The target was a bacterial dTDP-fucosamine acetyltransferase, and the binder was a 65-residue minibinder with three helices.

Target sequence: MLVRVAQSTDIEMMFDIRTSVTENHQSREEIAELGITPESIAATLATDCCAWIAELAGQSVGFAIANATEATIFGIFVLPKFEGQGAGRALMQAAETWLWSQGLDEIWLLTGNDPSLRAYGFYQHLDWLLTEVVAEGEYAGEAKFTKRRQPCELAS

Starting binder sequence: MSLKLGENFELSEKQVKILKKAYRKGMSVFQLYILIGMDYGIPSKLDKETRKEIIKKLKKALKEN

The two are predicted to dock like this:
């Protein structure tokens, strides 16, 4: 599994992957109606975001986007037929490593509070901790996962 | 009916229906905010209080029948 930083020439492929997933699926028409275009994604990637492409045997099979200012991962998508082959893990590890390189010590994400979603087991398997169900504010009722920069690279 | 989220930031009735569909299928308010915010470079372009107001309005609209 190869993971590389996404470039502007990868944006069309990212749309193809995004519209081919089963869970949280949206069509190209729905995305375009929301104003999500190659141009708007290029503008997003020119901010404090970074994105990665996962490749298997020369084929792009997934992508992730993270934002350093929010200390979060905006999204991660893997083609259904390539699930369970380590692409999601590799993408998350690249995003986490990049977020640490931005000087962050703790990162987070929010997801729907539905333990039946594959996302719950996926994040826990990657050592993300479910730290709360948000009690109040604009995200009340959502599940918050956090991860701290791991000191394991500091051998004793 | 359209949904005005801020100055020069308005969602059409069709856009609101798409977001409601995604919300009912399990996308969180956070995920939907990120989705619509990619067009604007959110969060780097907006101050924190403006983002909170936008998210409040979005959440209210998503919960309406």
């Amino acid at each position: 599994m190869l993971v590389r930083v996404a470039q502007s020439t990868d944006i069309e492929m990212m749309f193809d992957i995004r519209t081919s997933v089963t869970e949280n699926h949206q069509s190209r028409e729905e995305i375009a109606e929301l104003g999500i275009t190659p141009e708007s994604i290029a503008a997003t990637l020119a901010t404090d975001c970074c994105a990665w492409i996962a490749e298997l045997a020369g084929q792009s099979v997934g992508f992730a986007i993270a934002n350093a200012t929010e200390a979060t991962i905006f999204g991660i998508f893997v083609l259904p037929k390539f699930e369970g082959q380590g692409a999601g893990r590799a993408l998350m590890q690249a995003a986490e490593t990049w977020l640490w390189s931005q000087g962050l010590d703790e990162i987070w994400l929010l997801t729907g509070n539905d333990p039946s979603l594959r996302a719950y087991g996926f994040y826990q398997h990657l050592d993300w901790l479910l730290t709360e169900v948000v009690a109040e504010g604009e995200y009340a009722g959502e599940a918050k996962f956090t991860k701290r920069r791991q000191p394991c690279e500091l051998a004793s | 009916m359209s949904l005005k989220l801020g100055e020069n930031f308005e969602l059409s009735e069709k856009q609101v229906k798409i977001l409601k569909k995604a919300y009912r299928k399990g996308m969180s308010v956070f995920q939907l905010y990120i989705l619509i915010g990619m067009d604007y470079g959110i969060p780097s372009k907006l101050d924190k209080e403006t983002r909170k107001e936008i998210i409040k309005k979005l959440k209210k609209a998503l919960k309406e029948n």

The site on the target included a helix carrying E30, E33 and L34, a largely hydrophobic strand surface around F74, W108 and L110, and a loop containing E138, Y139 and A140. Binder helix 1 lay against the target helix, helix 2 reached the strands, and helix 3 met the loop. All structures were modeled, and every statement about binding is a prediction from those models, not a measurement.

## Variant 1: position 14

The first change was K to N at position 14 in binder helix 1, where the lysine formed a salt bridge with target E33. Predicted affinity fell relative to the starting design, and the binder could not be placed reliably. Asparagine is shorter and uncharged, so loss of the charge pair was a likely cause.

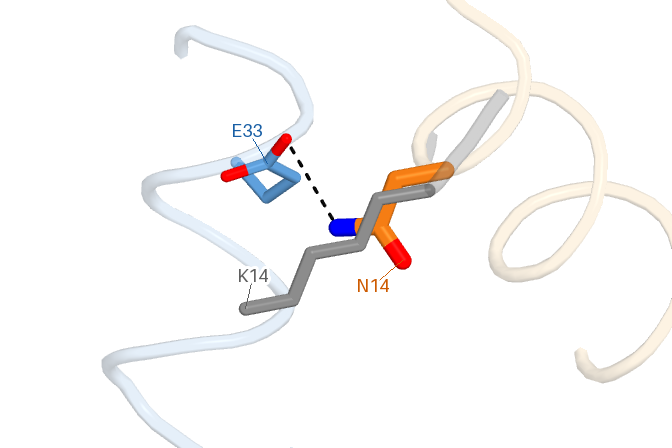
K to N at position 14 beside target E33, with the old side chain in gray, the new one in orange and target residues in blue. Only one of the repeated predictions is pictured each time, with dashes for its possible hydrogen bonds; a bond that most other predictions lack is treated as absent in the text.

## Variant 2: position 30

In helix 2, F to R at position 30 replaced a ring that rested against target T72, W108, L110 and Y139. This variant was predicted to bind worse than the start. No dependable bound arrangement emerged, perhaps because a flexible, charged side chain suited this largely nonpolar patch poorly.

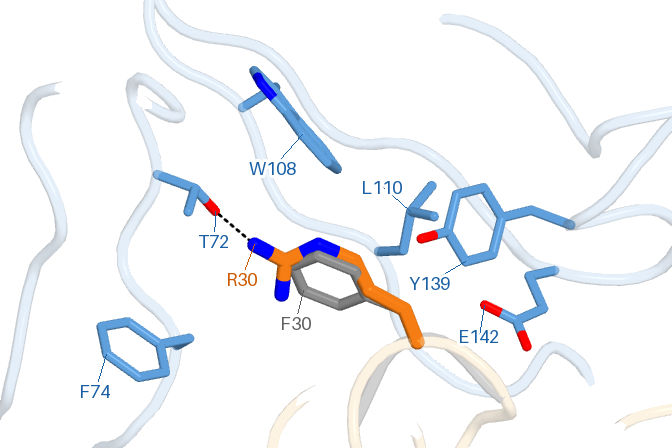
F to R at position 30, with target T72, F74, W108, L110, Y139 and E142.

## Variant 3: position 29

V to A at position 29 trimmed a helix 2 residue that touched target Y139 and hydrogen bonded through its backbone to target E142. The change was predicted to diminish binding, and the binder's placement became uncertain. Alanine keeps the same backbone groups, so the missing methyl groups beside the tyrosine probably mattered.

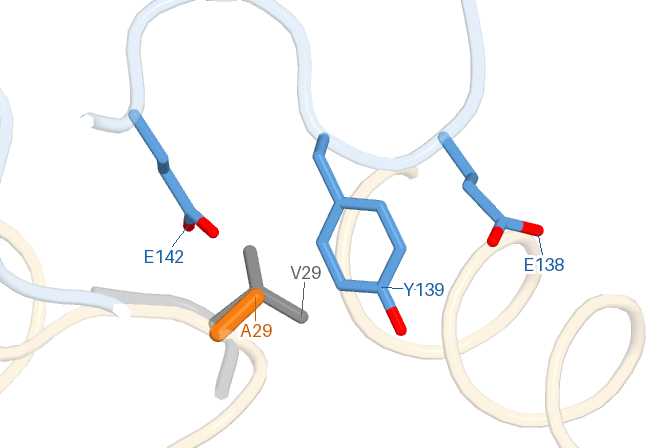
V to A at position 29, with target E138, Y139 and E142.

## Variant 4: position 52

K to Y at position 52 altered a helix 3 residue that only grazed target E138. Predicted affinity was about the same, and the starting design was kept. The tyrosine did lie against E138, but the added contact may merely have offset the loss of a positive charge near that acid.

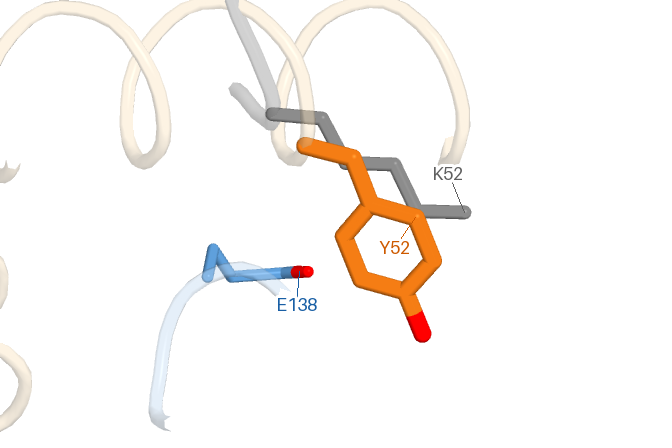
K to Y at position 52, with target E138.

## Variant 5: position 59

Further along helix 3, K to R at position 59 replaced a lysine that hydrogen bonded to the backbone of target A140. Predicted affinity rose, making this the best design so far, and the change was carried forward.

Arginine kept the hydrogen bond and also leaned on target E138, as binder K52 and K56 now did. Its broad guanidinium group may have helped seat the helix against the acidic loop while preserving the positive charge.

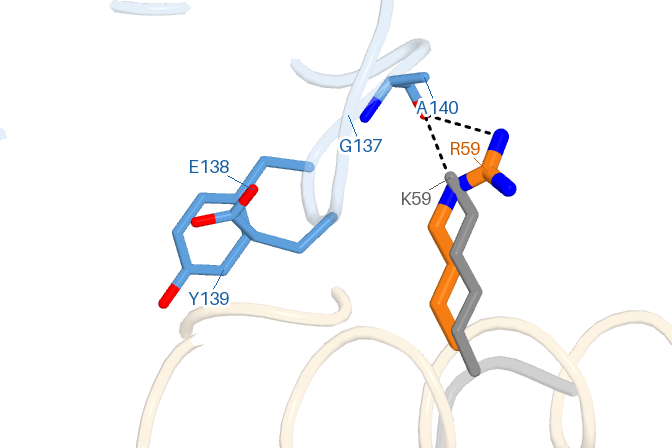
K to R at position 59, with target G137, E138, Y139 and A140.

## Variant 6: position 55

I to H at position 55 changed a helix 3 residue nestled against target E138 and Y139. Predicted affinity was far lower than for the best design so far. The model gave no trustworthy complex, suggesting that a flat, polar ring could not replace the branched hydrocarbon at this loop.

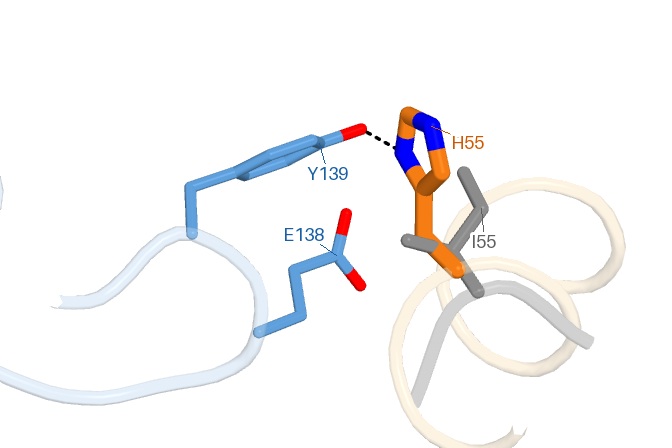
I to H at position 55, with target E138 and Y139.

## Variant 7: positions 27 and 30

This variant combined M to I at position 27 with F to I at position 30. Binder M27, in a loop, touched target N24, while binder F30 contacted target T72, W108, L109, L110 and Y139. The pair underperformed severely in silico and left the bound position unresolved. Removing the aromatic ring was a plausible cause, given variant 2, but the two changes were not separated.

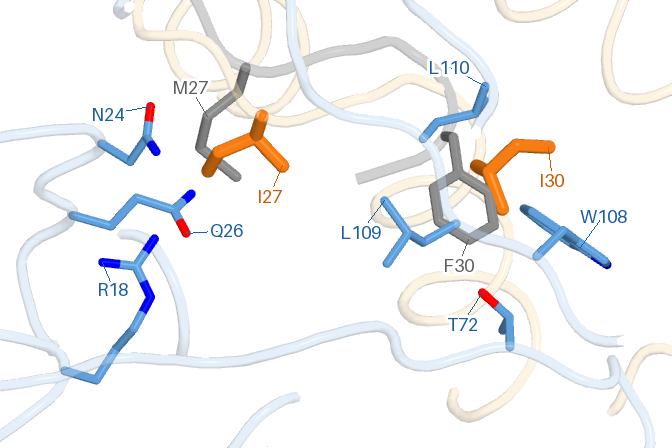
M to I at position 27 and F to I at position 30, with target residues including N24, T72, W108 and L110.

## Variant 8: positions 14 and 55

K to N at position 14 was paired with I to M at position 55. The lysine had bridged to target E33, and the isoleucine had sat against target E138 and Y139. Predicted affinity fell sharply, with no reliable structure to inspect. The asparagine had already been unfavorable alone, so the methionine's share remained unknown.

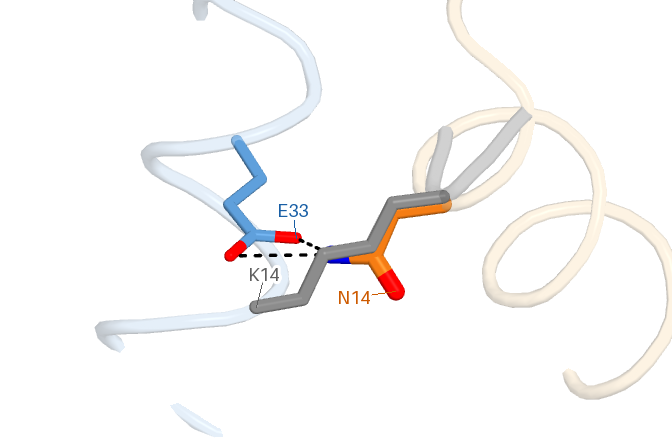
K to N at position 14, with target E33.

## Variant 9: position 21

In helix 1, K to V at position 21 replaced the salt bridge partner of target E30. The variant was predicted to bind far worse, and its placement was uncertain. Valine cannot pair with a carboxylate and is less suited to helices than lysine, and either property could have contributed.

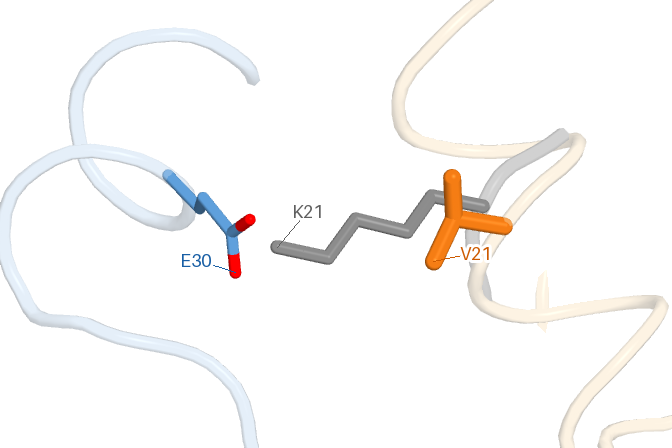
K to V at position 21, with target E30 and the variant laid onto the earlier design's pose.

## Variant 10: position 51

R to Q at position 51 changed the helix 3 arginine that formed a salt bridge with target E70. Predicted affinity was much lower, and no convincing complex formed in the model. Glutamine can donate hydrogen bonds, but this contact apparently needed arginine's charge or reach.

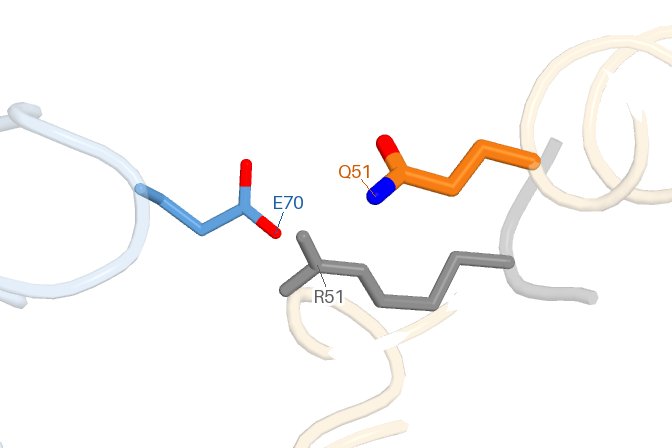
R to Q at position 51, with target E70.

## Variant 11: position 35

L to Q at position 35 replaced a helix 2 leucine that lay against target L34 and I36. The change was predicted to boost binding and joined R59 in the best design so far.

Glutamine kept both contacts and added a hydrogen bond to target Q26. The position seemed to border nonpolar and polar surfaces, where glutamine's methylene groups could pack while its amide found a partner.

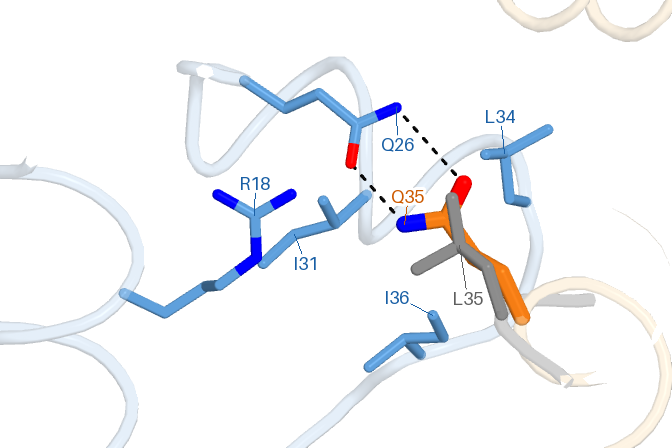
L to Q at position 35, with target R18, Q26, I31, L34 and I36.

## Variant 12: positions 34 and 59

I to V at position 34 came with R to Q at position 59. Binder I34 touched target F74, and binder R59 hydrogen bonded to the backbone of target A140. Predicted affinity was essentially unchanged, and neither change was kept.

Valine still reached F74, while glutamine touched target E138 and bonded to the backbones of E138 and A140. Binder F30, however, lost its contact with target L109 and its backbone hydrogen bond to target E142. The gains and losses may have balanced.

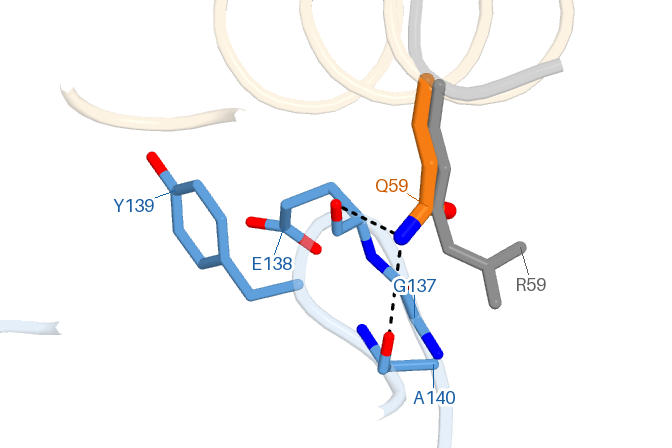
R to Q at position 59, with target G137, E138, Y139 and A140.

## Variant 13: position 18

I to E at position 18 altered a helix 1 residue set among target E30, E33 and L34. This was predicted to diminish binding greatly, and the model could not settle on an interface. The new carboxylate probably faced repulsion from the two target glutamates while offering the leucine less nonpolar surface.

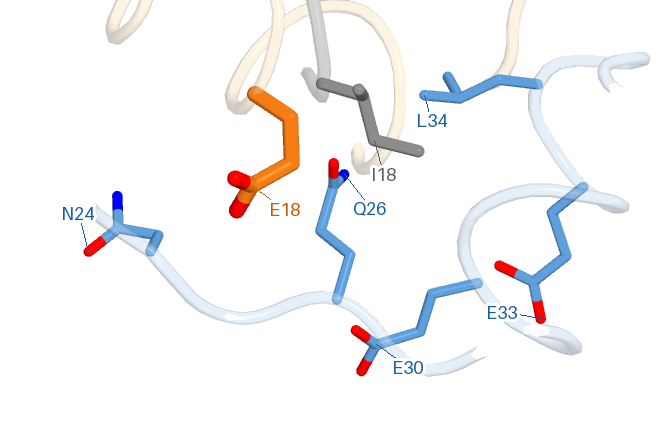
I to E at position 18, with target N24, Q26, E30, E33 and L34.

## Variant 14: position 15

Q to F at position 15 replaced a helix 1 glutamine that touched target E33 and L34 and hydrogen bonded to the E33 backbone. Predicted affinity fell steeply, leaving no credible bound structure. Phenylalanine's side chain cannot make that bond, and its ring may also have been too bulky.

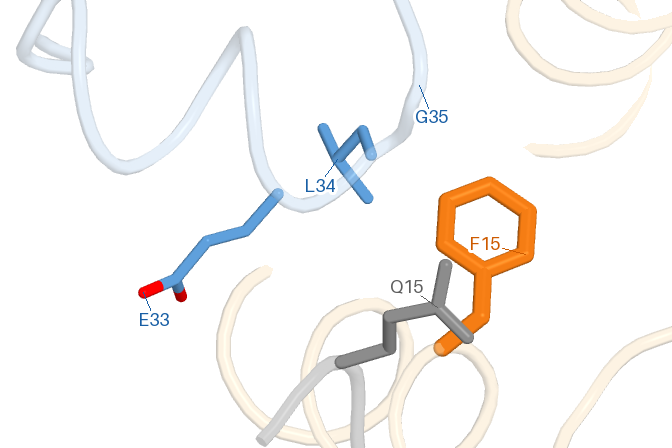
Q to F at position 15, with target E33, L34 and G35.

## Variant 15: positions 27 and 39

M to I at position 27 was combined with D to R at position 39. The methionine contacted target N24, and the helix 2 aspartate contacted target G35 and S40. In silico, the variant underperformed the best design so far.

Isoleucine touched target N24 and Q26, while arginine kept only G35. Binder K25 and R59 gained hydrogen bonds to the backbones of target H25 and E138, respectively. Meanwhile, binder V29 lost target Y139, and binder F30 lost target L109 and its backbone bond to E142. Loosening at the start of helix 2 may have outweighed the gains, though neither change could be singled out.

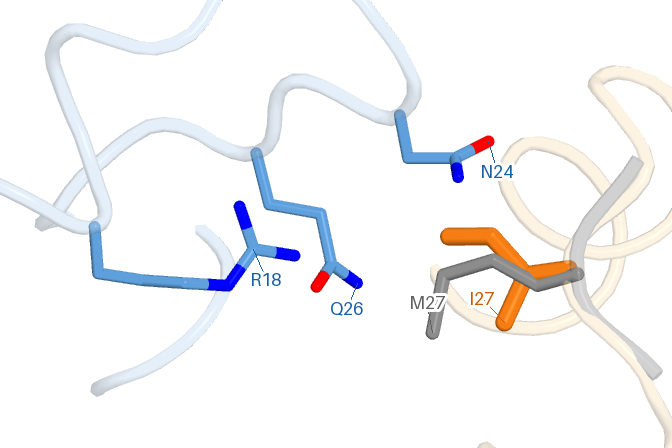
M to I at position 27, with target R18, N24 and Q26.

## Variant 16: positions 38 and 39

Two helix 2 neighbors changed together, M to I at position 38 and D to A at position 39. The methionine touched target F74 and made a backbone hydrogen bond to target T44, while the aspartate met target G35 and S40. The variant was predicted to bind far better, and both changes entered the best design so far.

Isoleucine rested on target I36, and alanine touched only G35. These contacts did not explain so large a gain. Alanine favors helices, and removing a negative charge may have helped against an acidic site, but the credit belonged to the pair.

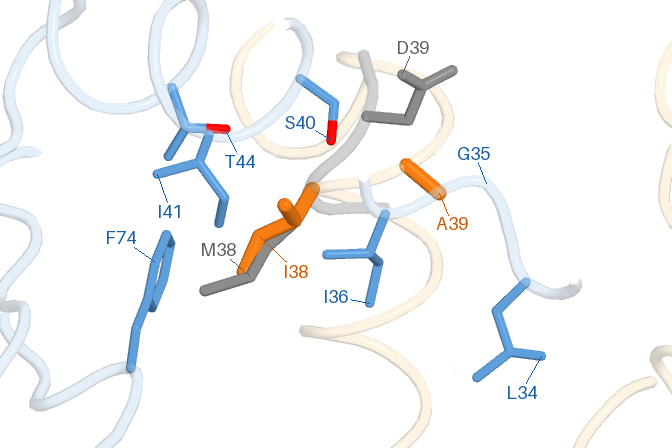
M to I at position 38 and D to A at position 39, with target residues including G35, I36, S40, T44 and F74.

## Variant 17: position 27

M to G at position 27 removed the loop side chain that touched target N24. Predicted affinity held about level, so methionine stayed. Glycine made no consistent target contact, while binder I38 gained a backbone hydrogen bond to target S40. Either the methionine contributed little or the new bond compensated for it.

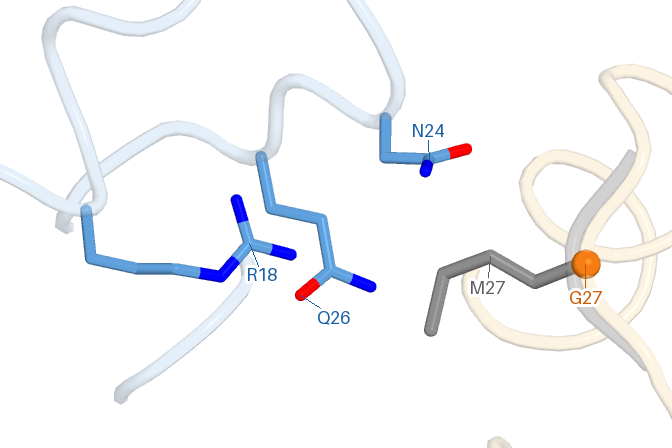
M to G at position 27, with target R18, N24 and Q26.

## Variant 18: positions 22 and 38

A to Y at position 22 accompanied I to H at position 38. The helix 1 alanine only brushed target Q26, and the isoleucine lay against target I36. Predicted affinity was far lower than for the best design so far.

Tyrosine contacted target Q26, E30 and L34 and hydrogen bonded to E30. Histidine touched target T44 and F74 and hydrogen bonded to T44. Binder M27 also reached target Q26, while binder F30 lost target L109. The contacts alone did not account for the drop, though crowding or the cost of burying polar groups might have.

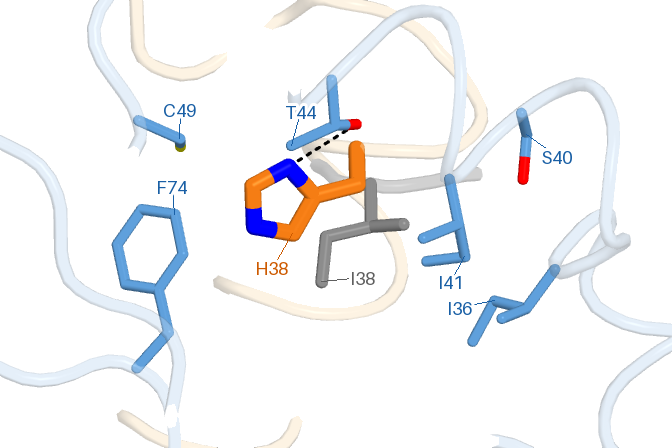
I to H at position 38, with target I36, S40, I41, T44, C49 and F74.

## The overall best design

Variant 16 was the best overall, with a confidently modeled interface and a predicted affinity far higher than the start's. It carried L to Q at position 35, M to I at position 38, D to A at position 39 and K to R at position 59.

Final binder sequence: MSLKLGENFELSEKQVKILKKAYRKGMSVFQLYIQIGIAYGIPSKLDKETRKEIIKKLRKALKEN

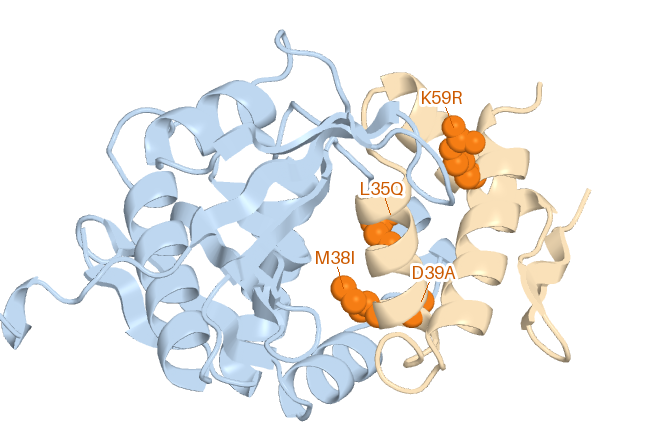
The whole final complex, with the target in pale blue, the binder in pale orange and side chains that differ from the start as orange spheres.

## What the predictions favored

The predictions favored positive side chains facing the target's glutamates, with binder K14, K21 and R51 paired to target E33, E30 and E70, respectively. At binder position 59, arginine was preferred to lysine beside target E138 and A140, although glutamine was tolerated in a double change.

Nonpolar packing appeared to rest on binder F30, an aromatic ring against the target strands, and on branched side chains: binder V29 and I55 against target Y139, and binder I18 against target L34. Glutamine suited binder positions 15 and 35, where it could both pack and hydrogen bond. Isoleucine and alanine were favored as a pair at positions 38 and 39, while positions 27 and 52 showed some latitude.

The models argued against neutralizing the salt bridges, placing an acid at binder position 18, shrinking position 29, removing the ring at position 30, or putting phenylalanine at position 15 or histidine at position 55. Larger polar rings at positions 22 and 38 together were also disfavored, despite the contacts they added.